Side-chain replacements in an antibody Fv against HPr

The target was the phosphocarrier protein HPr: MSEANGQPLVRELPILNKKGLHARASAKFVQTVENFPDAEVKVTRNGETVHGSSIMGLMMLSAGIGSSITVETSGAQAAEAMAAIEALLADRFHEEE

The starting design was this antibody Fv: VH: QVQLVQSGAEVKKPGSSVKVSCKASGGSINQFPVSWVRQAPGQGLEWMGWIFRAAGVTNYAQKFQGRVIITADESSNTAYMELNSLKSEDTAVYYCAKVELIPSSATSGLYILFLDIWGQGTMVTVSS VL: DIVLTQTPLSLPVSLGDQASISCRSSQSLLDSDGNNYLHWYLQKPGQSPKLLIYKASERASGVPDRFSGSGSGTDFTLKISRVEAEDLGVYFCSQAEFLSPFTFGAGTKLELK

In silico complex, binder last:
């Protein structure tokens, strides 16, 4: 049933919060990722790939509202990590706007 | 394997609140969504909402919006469901359940979701 | 909201009978990848529900092969080829989509005649 865990997942996710991947949003992204020690997370925008555990890396992508990022997860917790990231972004990083 | 153990039965008066706990073992409460489902005596299953603690996100069924609060505490590895303004109609067994997520494909953004591990249930009786 | 309609609501059987339970969805449960978001649970008397079938036709771990699920889109069927005493209880169909409400059918009680 869940024996296919560890297959790489690649999703293009929209940035829906007004401030985008600003410092606070990037910190929340990293906090979410850190719940999954058995998942590796990479984030790509405009040909630049950063680790999902790097606040500075995420901020450097300069992803604003209306843009998107490509998230790749791999390892035993790839599915759970991806779903958590999707939920966070869909909730606009818990920001009112 | 994850196990979910719930708090014991409660008897409550109308207008009060109840808070049911759901302690996880064999896995971290942060790493999977937890759903709450209730079942009135002799009735079917009614989904109340879920929490995905890692993402800091909750989702509530419209029927319970404004009356239910679902939380989770990492240090105790426990999820909670609080139901306020209780009525006799809220008499039910309350279950927590782990949400299993299976990606439909590597790129689709779709997931097959089901409740694979359930707690033993907590009977809440609302009577005067 | 998606409505799941189960029939029958009560199914009296003798041990050894074949049993068939229907679940109809108000909307198609077939996704763009060809998977059906329809699952079946069994709740034995005095117990929590347990997953029986997922994705319409896939048996959960430890579920005997006398249980089979079929159907696609809006019409789904659960069959038990030879009912045993341990199969008695209430069967629920369910659907769930990520970030959307979960729903359940009203249940079908499988009970002895």

Structures and binding effects here all came from computer predictions, and none was measured. Each chain is numbered sequentially, and residues without a VH or VL label belong to HPr.

The starting design straddled the target helix running from Ala79 to Asp91. VH Phe52, Val57, Leu101 and Tyr111 lay against it, along with VL Phe98 and Leu99. On one side, CDR-H1 and CDR-H2 reached Thr32, Asn35 and Phe36, and CDR-H2 also hydrogen-bonded to His94. On the other, CDR-H3 met the strand from Leu9 to Arg11. Each candidate was built on the baseline, meaning the best design up to that point.

1. VH V57F + VH L101M. VH Val57 had rested on Ala87 and Asp91, and VH Leu101 on Ala83. The predicted affinity of this candidate trailed the baseline's by a wide margin. No reliable pose emerged. A phenyl ring may have been too bulky against the helix, but the flexible methionine could also have been responsible.

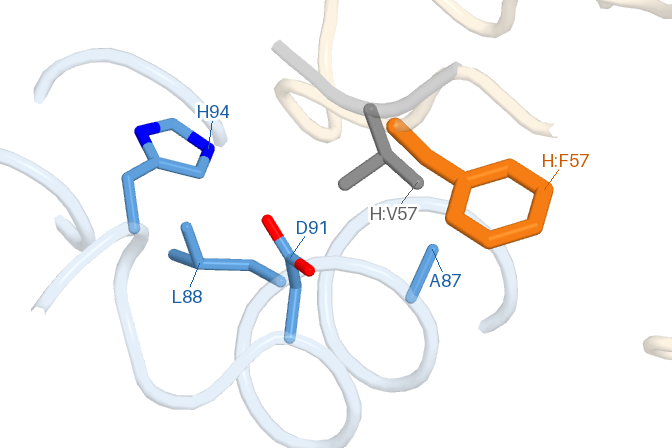
VH V57F overlaid on the earlier pose near Ala87, Leu88, Asp91 and His94, with the old side chain gray, the new one orange and target residues blue. Only one of the repeated predictions is pictured each time, with dashes for its possible hydrogen bonds; some don't hold up in repeat predictions, and the text doesn't count them.

2. VH I102S + VH Y111F. VH Ile102 had only grazed Met1, whereas VH Tyr111 lay on Ala83 and Glu86 and hydrogen-bonded to Arg11, Glu86 and the Ala83 backbone. Modelled binding was severely impaired, and the complex could not be placed with confidence. Phenylalanine lacks tyrosine's hydrogen-bonding hydroxyl, a plausible cause, although the serine may also have unsettled CDR-H3.

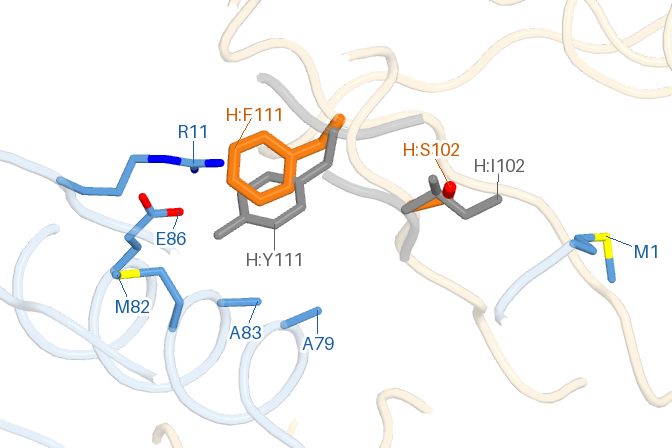
VH I102S + VH Y111F overlaid on the earlier pose near Met1, Arg11, Ala83 and Glu86.

3. VH S105G + VL F98I. The backbone of VH Ser105 had bonded to Arg11, and VL Phe98 had covered Ala83. Predicted binding deteriorated sharply. Both new residues kept those contacts, but VH Ala106 lost its backbone bond to Val10, and VL Leu99 left Ala87. Glycine's flexibility or the missing aromatic ring may have disturbed these neighbors.

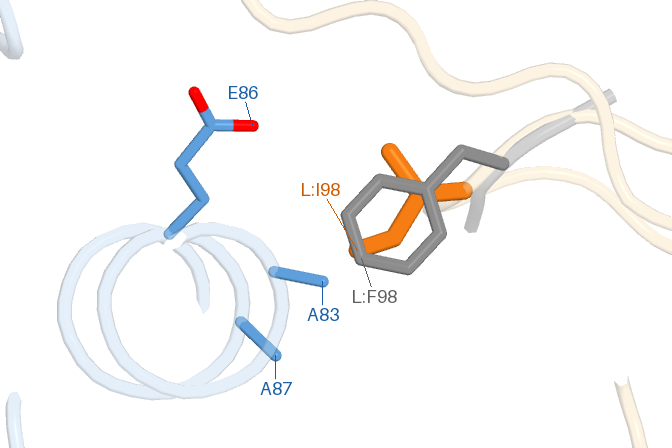
VL F98I beside Ala83, Glu86 and Ala87.

4. VH E100Q + VH L101I. VH Glu100 had brushed Ser2, and VH Leu101 had sat on Ala83. In predicted binding, the pair was an improvement and became the baseline. VH Ile101 still touched Ala83, while VH Gln100 made no lasting target contact. VH Ala55 left Leu88, and VH Tyr111 lost its bond to the Ala83 backbone, so the contacts did not explain the gain. Removing a negative charge near an acidic helix, or stiffening the loop with a beta-branched residue, might have helped.

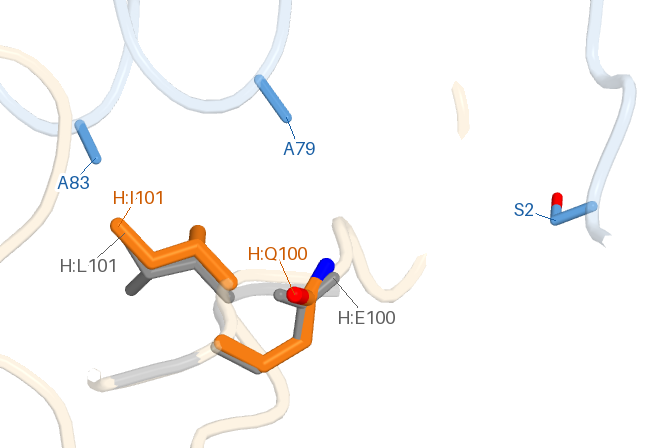
VH E100Q + VH L101I with Ser2, Ala79 and Ala83.

5. VH Q31R + VH G56D. VH Gln31 had lain against Phe36 and bonded to Gln77 and the Asn35 backbone. The backbone of VH Gly56 had bonded to His94. These replacements presumably made the binder far inferior to the baseline, as predicted binding fell and no dependable pose was found. Either new charge could have disrupted a close polar fit.

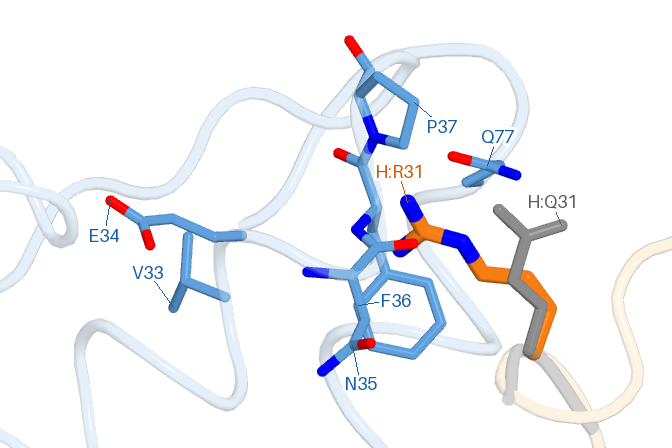
VH Q31R overlaid on the earlier pose near Asn35, Phe36, Pro37 and Gln77.

6. VH G56D. This candidate changed only the glycine whose backbone met His94. The calculations indicated that it strongly disfavored complex formation, again leaving no trustworthy pose. Aspartate alone was thus enough for a large predicted loss, and the effect of VH Q31R remained unknown. The loop may have needed a backbone shape that glycine adopts easily, or the carboxylate may have been repelled by Asp91.

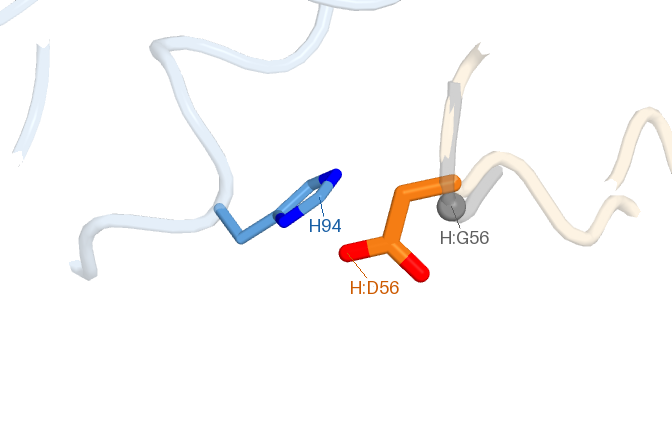
VH G56D overlaid on the earlier pose beside His94.

7. VH S108H + VL L99R. VH Ser108 had skimmed Arg11, and VL Leu99 had rested on Ala87. The expected affinity fell far short of the baseline's. The binder shifted, with VH His108 still just reaching Arg11, VL Arg99 only grazing Ala90, and VL Phe98 losing contact with Glu86. A charged side chain may have suited the small nonpolar Ala87 poorly, though the histidine could not be ruled out.

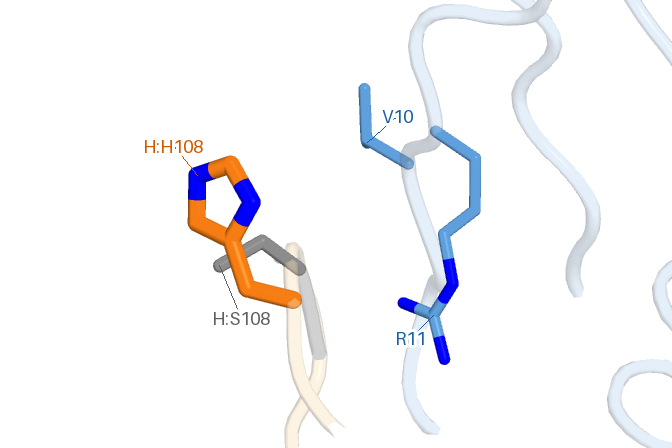
VH S108H near Val10 and Arg11.

8. VH N30D + VH A106F. VH Asn30 had hydrogen-bonded to Asn35, while VH Ala106 had touched Gln7 and paired backbone to backbone with Val10. The model returned greatly impaired binding and no credible pose. Aspartate lacks asparagine's side-chain hydrogen-bond donor, and a rigid ring might have crowded the strand, but the two effects could not be separated.

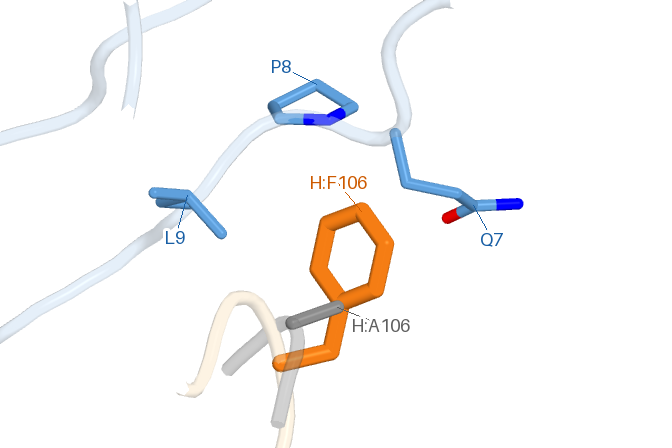
VH A106F overlaid on the earlier pose near Gln7, Pro8 and Leu9.

9. VH Y111P. In the baseline, VH Tyr111 covered Ala83 and hydrogen-bonded to Glu86. Computed binding deteriorated badly. The proline scarcely reached Glu86 and the pose moved, separating VH Phe52 from Phe36 and breaking the backbone bonds from VH Ser105 and Ala106 to the strand. Together with candidate 2, this suggested that the tyrosine helped seat the whole loop, although proline's backbone constraint may have added to the damage.

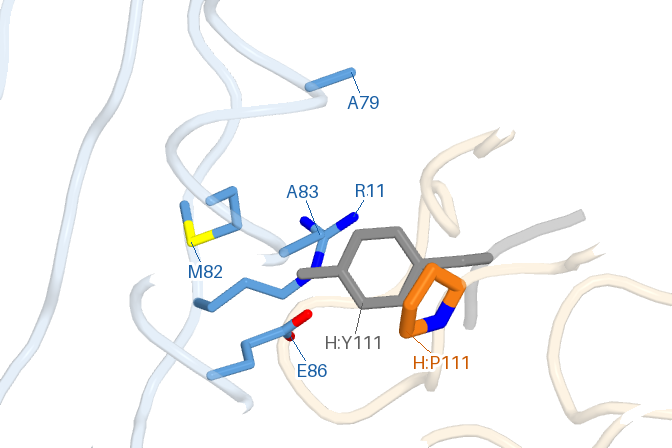
VH Y111P with Arg11, Met82, Ala83 and Glu86.

10. VH V57K. VH Val57 had lain on Ala87 and Asp91. In predicted binding, lysine was a step backward from the baseline. It formed a salt bridge with Asp91, and VH Tyr111 gained contacts with Arg11 and Met82. However, the valine's packing disappeared, as did the backbone bonds from VH Ala54 to Thr32 and from VH Gly56 to His94. VL Phe98 also left Glu86. The ion pair apparently could not repay the loss of a snug CDR-H2 fit.

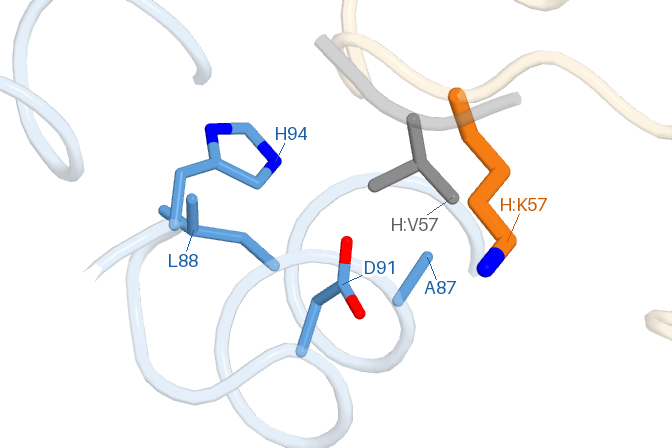
VH V57K near Ala87, Leu88, Asp91 and His94.

11. VH P33I. VH Pro33, in CDR-H1, had made no persistent contact with HPr. Isoleucine presumably made the binder superior, going by predicted binding, and was carried forward. It made no steady target contact either, but VH Tyr111 regained its hydrogen bond to Arg11. The benefit was probably indirect, perhaps through better packing among the binder's own loops.

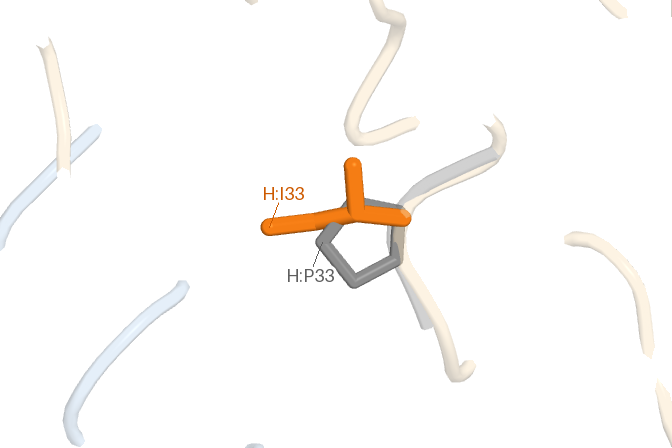
VH P33I, with no target residue close enough to be drawn.

12. VH V57R + VH G109R. VH Val57 had contacted Ala87 and Asp91, and VH Gly109 had lightly touched Arg11 and Glu86. The calculations indicated that the pair heavily disfavored complex formation. VH Arg57 kept the packing and added a salt bridge to Asp91, while VH Arg109 found no stable partner. CDR-H3 gained contacts with Arg11, Met82 and Ala83, but lost hydrogen bonds to the strand from VH Ser105, Ala106 and Tyr111. An arginine close to Arg11 may have displaced the loop, though neither replacement was tested alone.

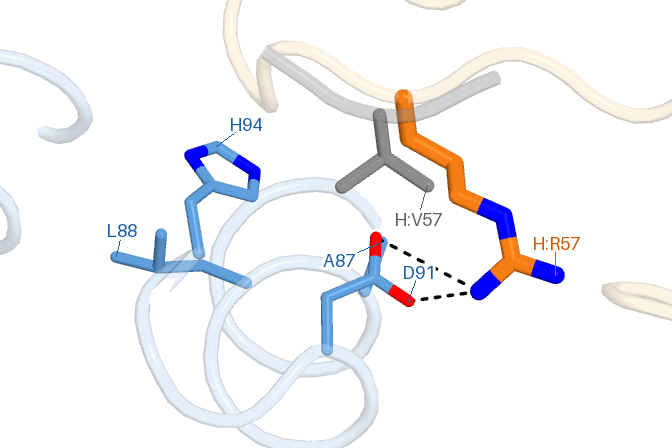
VH V57R near Ala87, Leu88, Asp91 and His94.

13. VH A106L + VL L99Y. VH Ala106 had paired with the Val10 backbone, and VL Leu99 had touched Ala87. The predicted affinity roughly equaled that of the baseline, which was retained. VH Leu106 kept the backbone bond and packed against Gln7 and Leu9. VL Tyr99 lay on Glu86 and hydrogen-bonded to it, but VL Phe98 lost Ala83 and Glu86. Gains and losses seemed to cancel, and there was evidently room for more than alanine at VH 106.

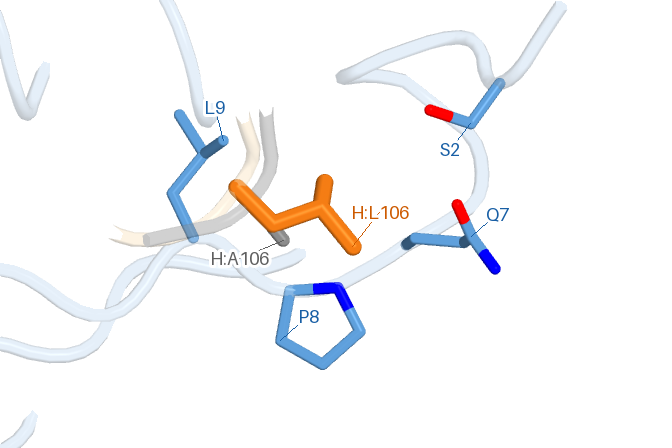
VH A106L beside Gln7, Pro8 and Leu9.

14. VH A106P + VH L110V. VH Ala106 had bonded to the Val10 backbone, and VH Leu110 had made slight contact with Arg11. The model gave improved binding, and this candidate became the baseline. VH Pro106 kept the Val10 bond and added a backbone bond to Arg11, although VH Tyr111 lost its own bond to that residue. VH Val110 remained peripheral. Proline may have held the loop in a shape suited to the strand, but valine could have shared the credit.

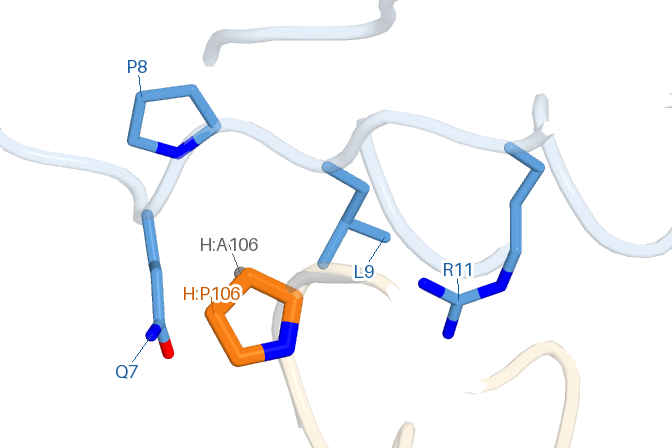
VH A106P near Gln7, Pro8, Leu9 and Arg11.

15. VH V110D + VL Y37T. VH Val110 had just reached Arg11, and VL Tyr37 had no regular target contact. Predicted binding deteriorated. VH Asp110 formed no salt bridge with Arg11, and VL Thr37 stayed clear of HPr. VH Pro106 traded its Arg11 bond for contact with Gln7, while VH Tyr111 recovered a bond to Arg11. These exchanges offered no clear explanation, though either replacement might have weakened internal support for CDR-H3.

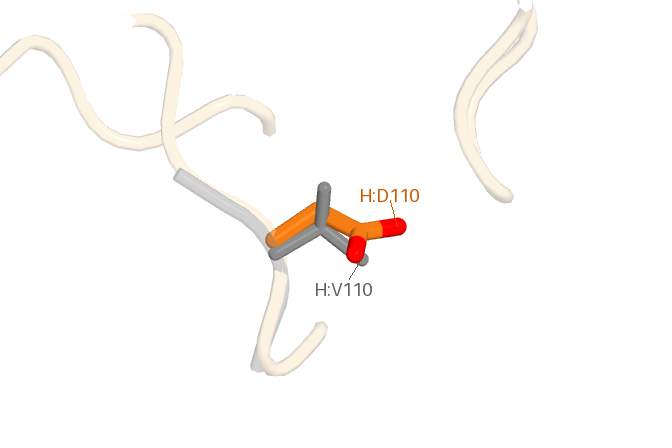
VH V110D, with no target residue close enough to be drawn.

The best design was candidate 14, carrying VH P33I + E100Q + L101I + A106P + L110V. It had a confidently modelled interface and was predicted to bind far better than the starting design.

Its sequence was: VH: QVQLVQSGAEVKKPGSSVKVSCKASGGSINQFIVSWVRQAPGQGLEWMGWIFRAAGVTNYAQKFQGRVIITADESSNTAYMELNSLKSEDTAVYYCAKVQIIPSSPTSGVYILFLDIWGQGTMVTVSS VL: DIVLTQTPLSLPVSLGDQASISCRSSQSLLDSDGNNYLHWYLQKPGQSPKLLIYKASERASGVPDRFSGSGSGTDFTLKISRVEAEDLGVYFCSQAEFLSPFTFGAGTKLELK

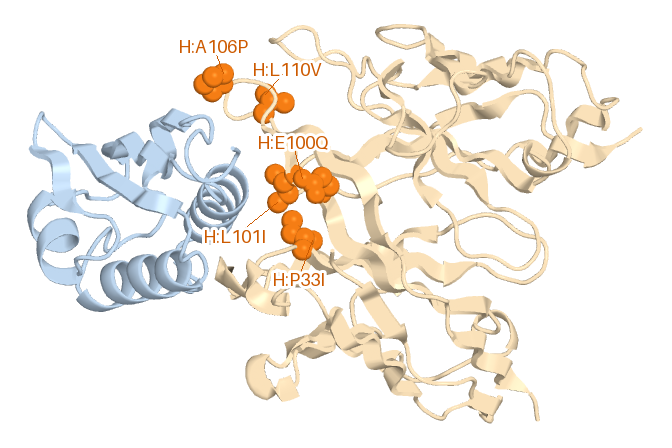
The whole final complex, with HPr pale blue, the binder pale orange and the side chains that differ from the start as orange spheres.

Overall, the predictions favored nonpolar cover for the alanine-rich face of the target helix. VH Phe52, VH Ile101 and VL Phe98 gathered around Ala83, while compact VH Val57 and VL Leu99 met Ala87. VH 111 was best left as tyrosine, offering a ring to Ala83 and a hydroxyl to Glu86. On one flank, the preferred design kept neutral amides at VH 30 and 31 for Asn35 and Gln77, and glycine at VH 56 beside His94. On the other, it held Val10 and Arg11 through the backbone of VH Ser105 and Pro106. Away from direct contact, isoleucine was preferred to proline at VH 33.

The predictions argued against aspartate at VH 56, removing VH Tyr111, and giving up the fit of VH Val57 for a salt bridge. Every candidate that introduced aspartate, lysine or arginine was predicted to bind worse, although most carried a second replacement. The favored changes were uncharged and kept the backbone hydrogen bonds on both sides of the helix.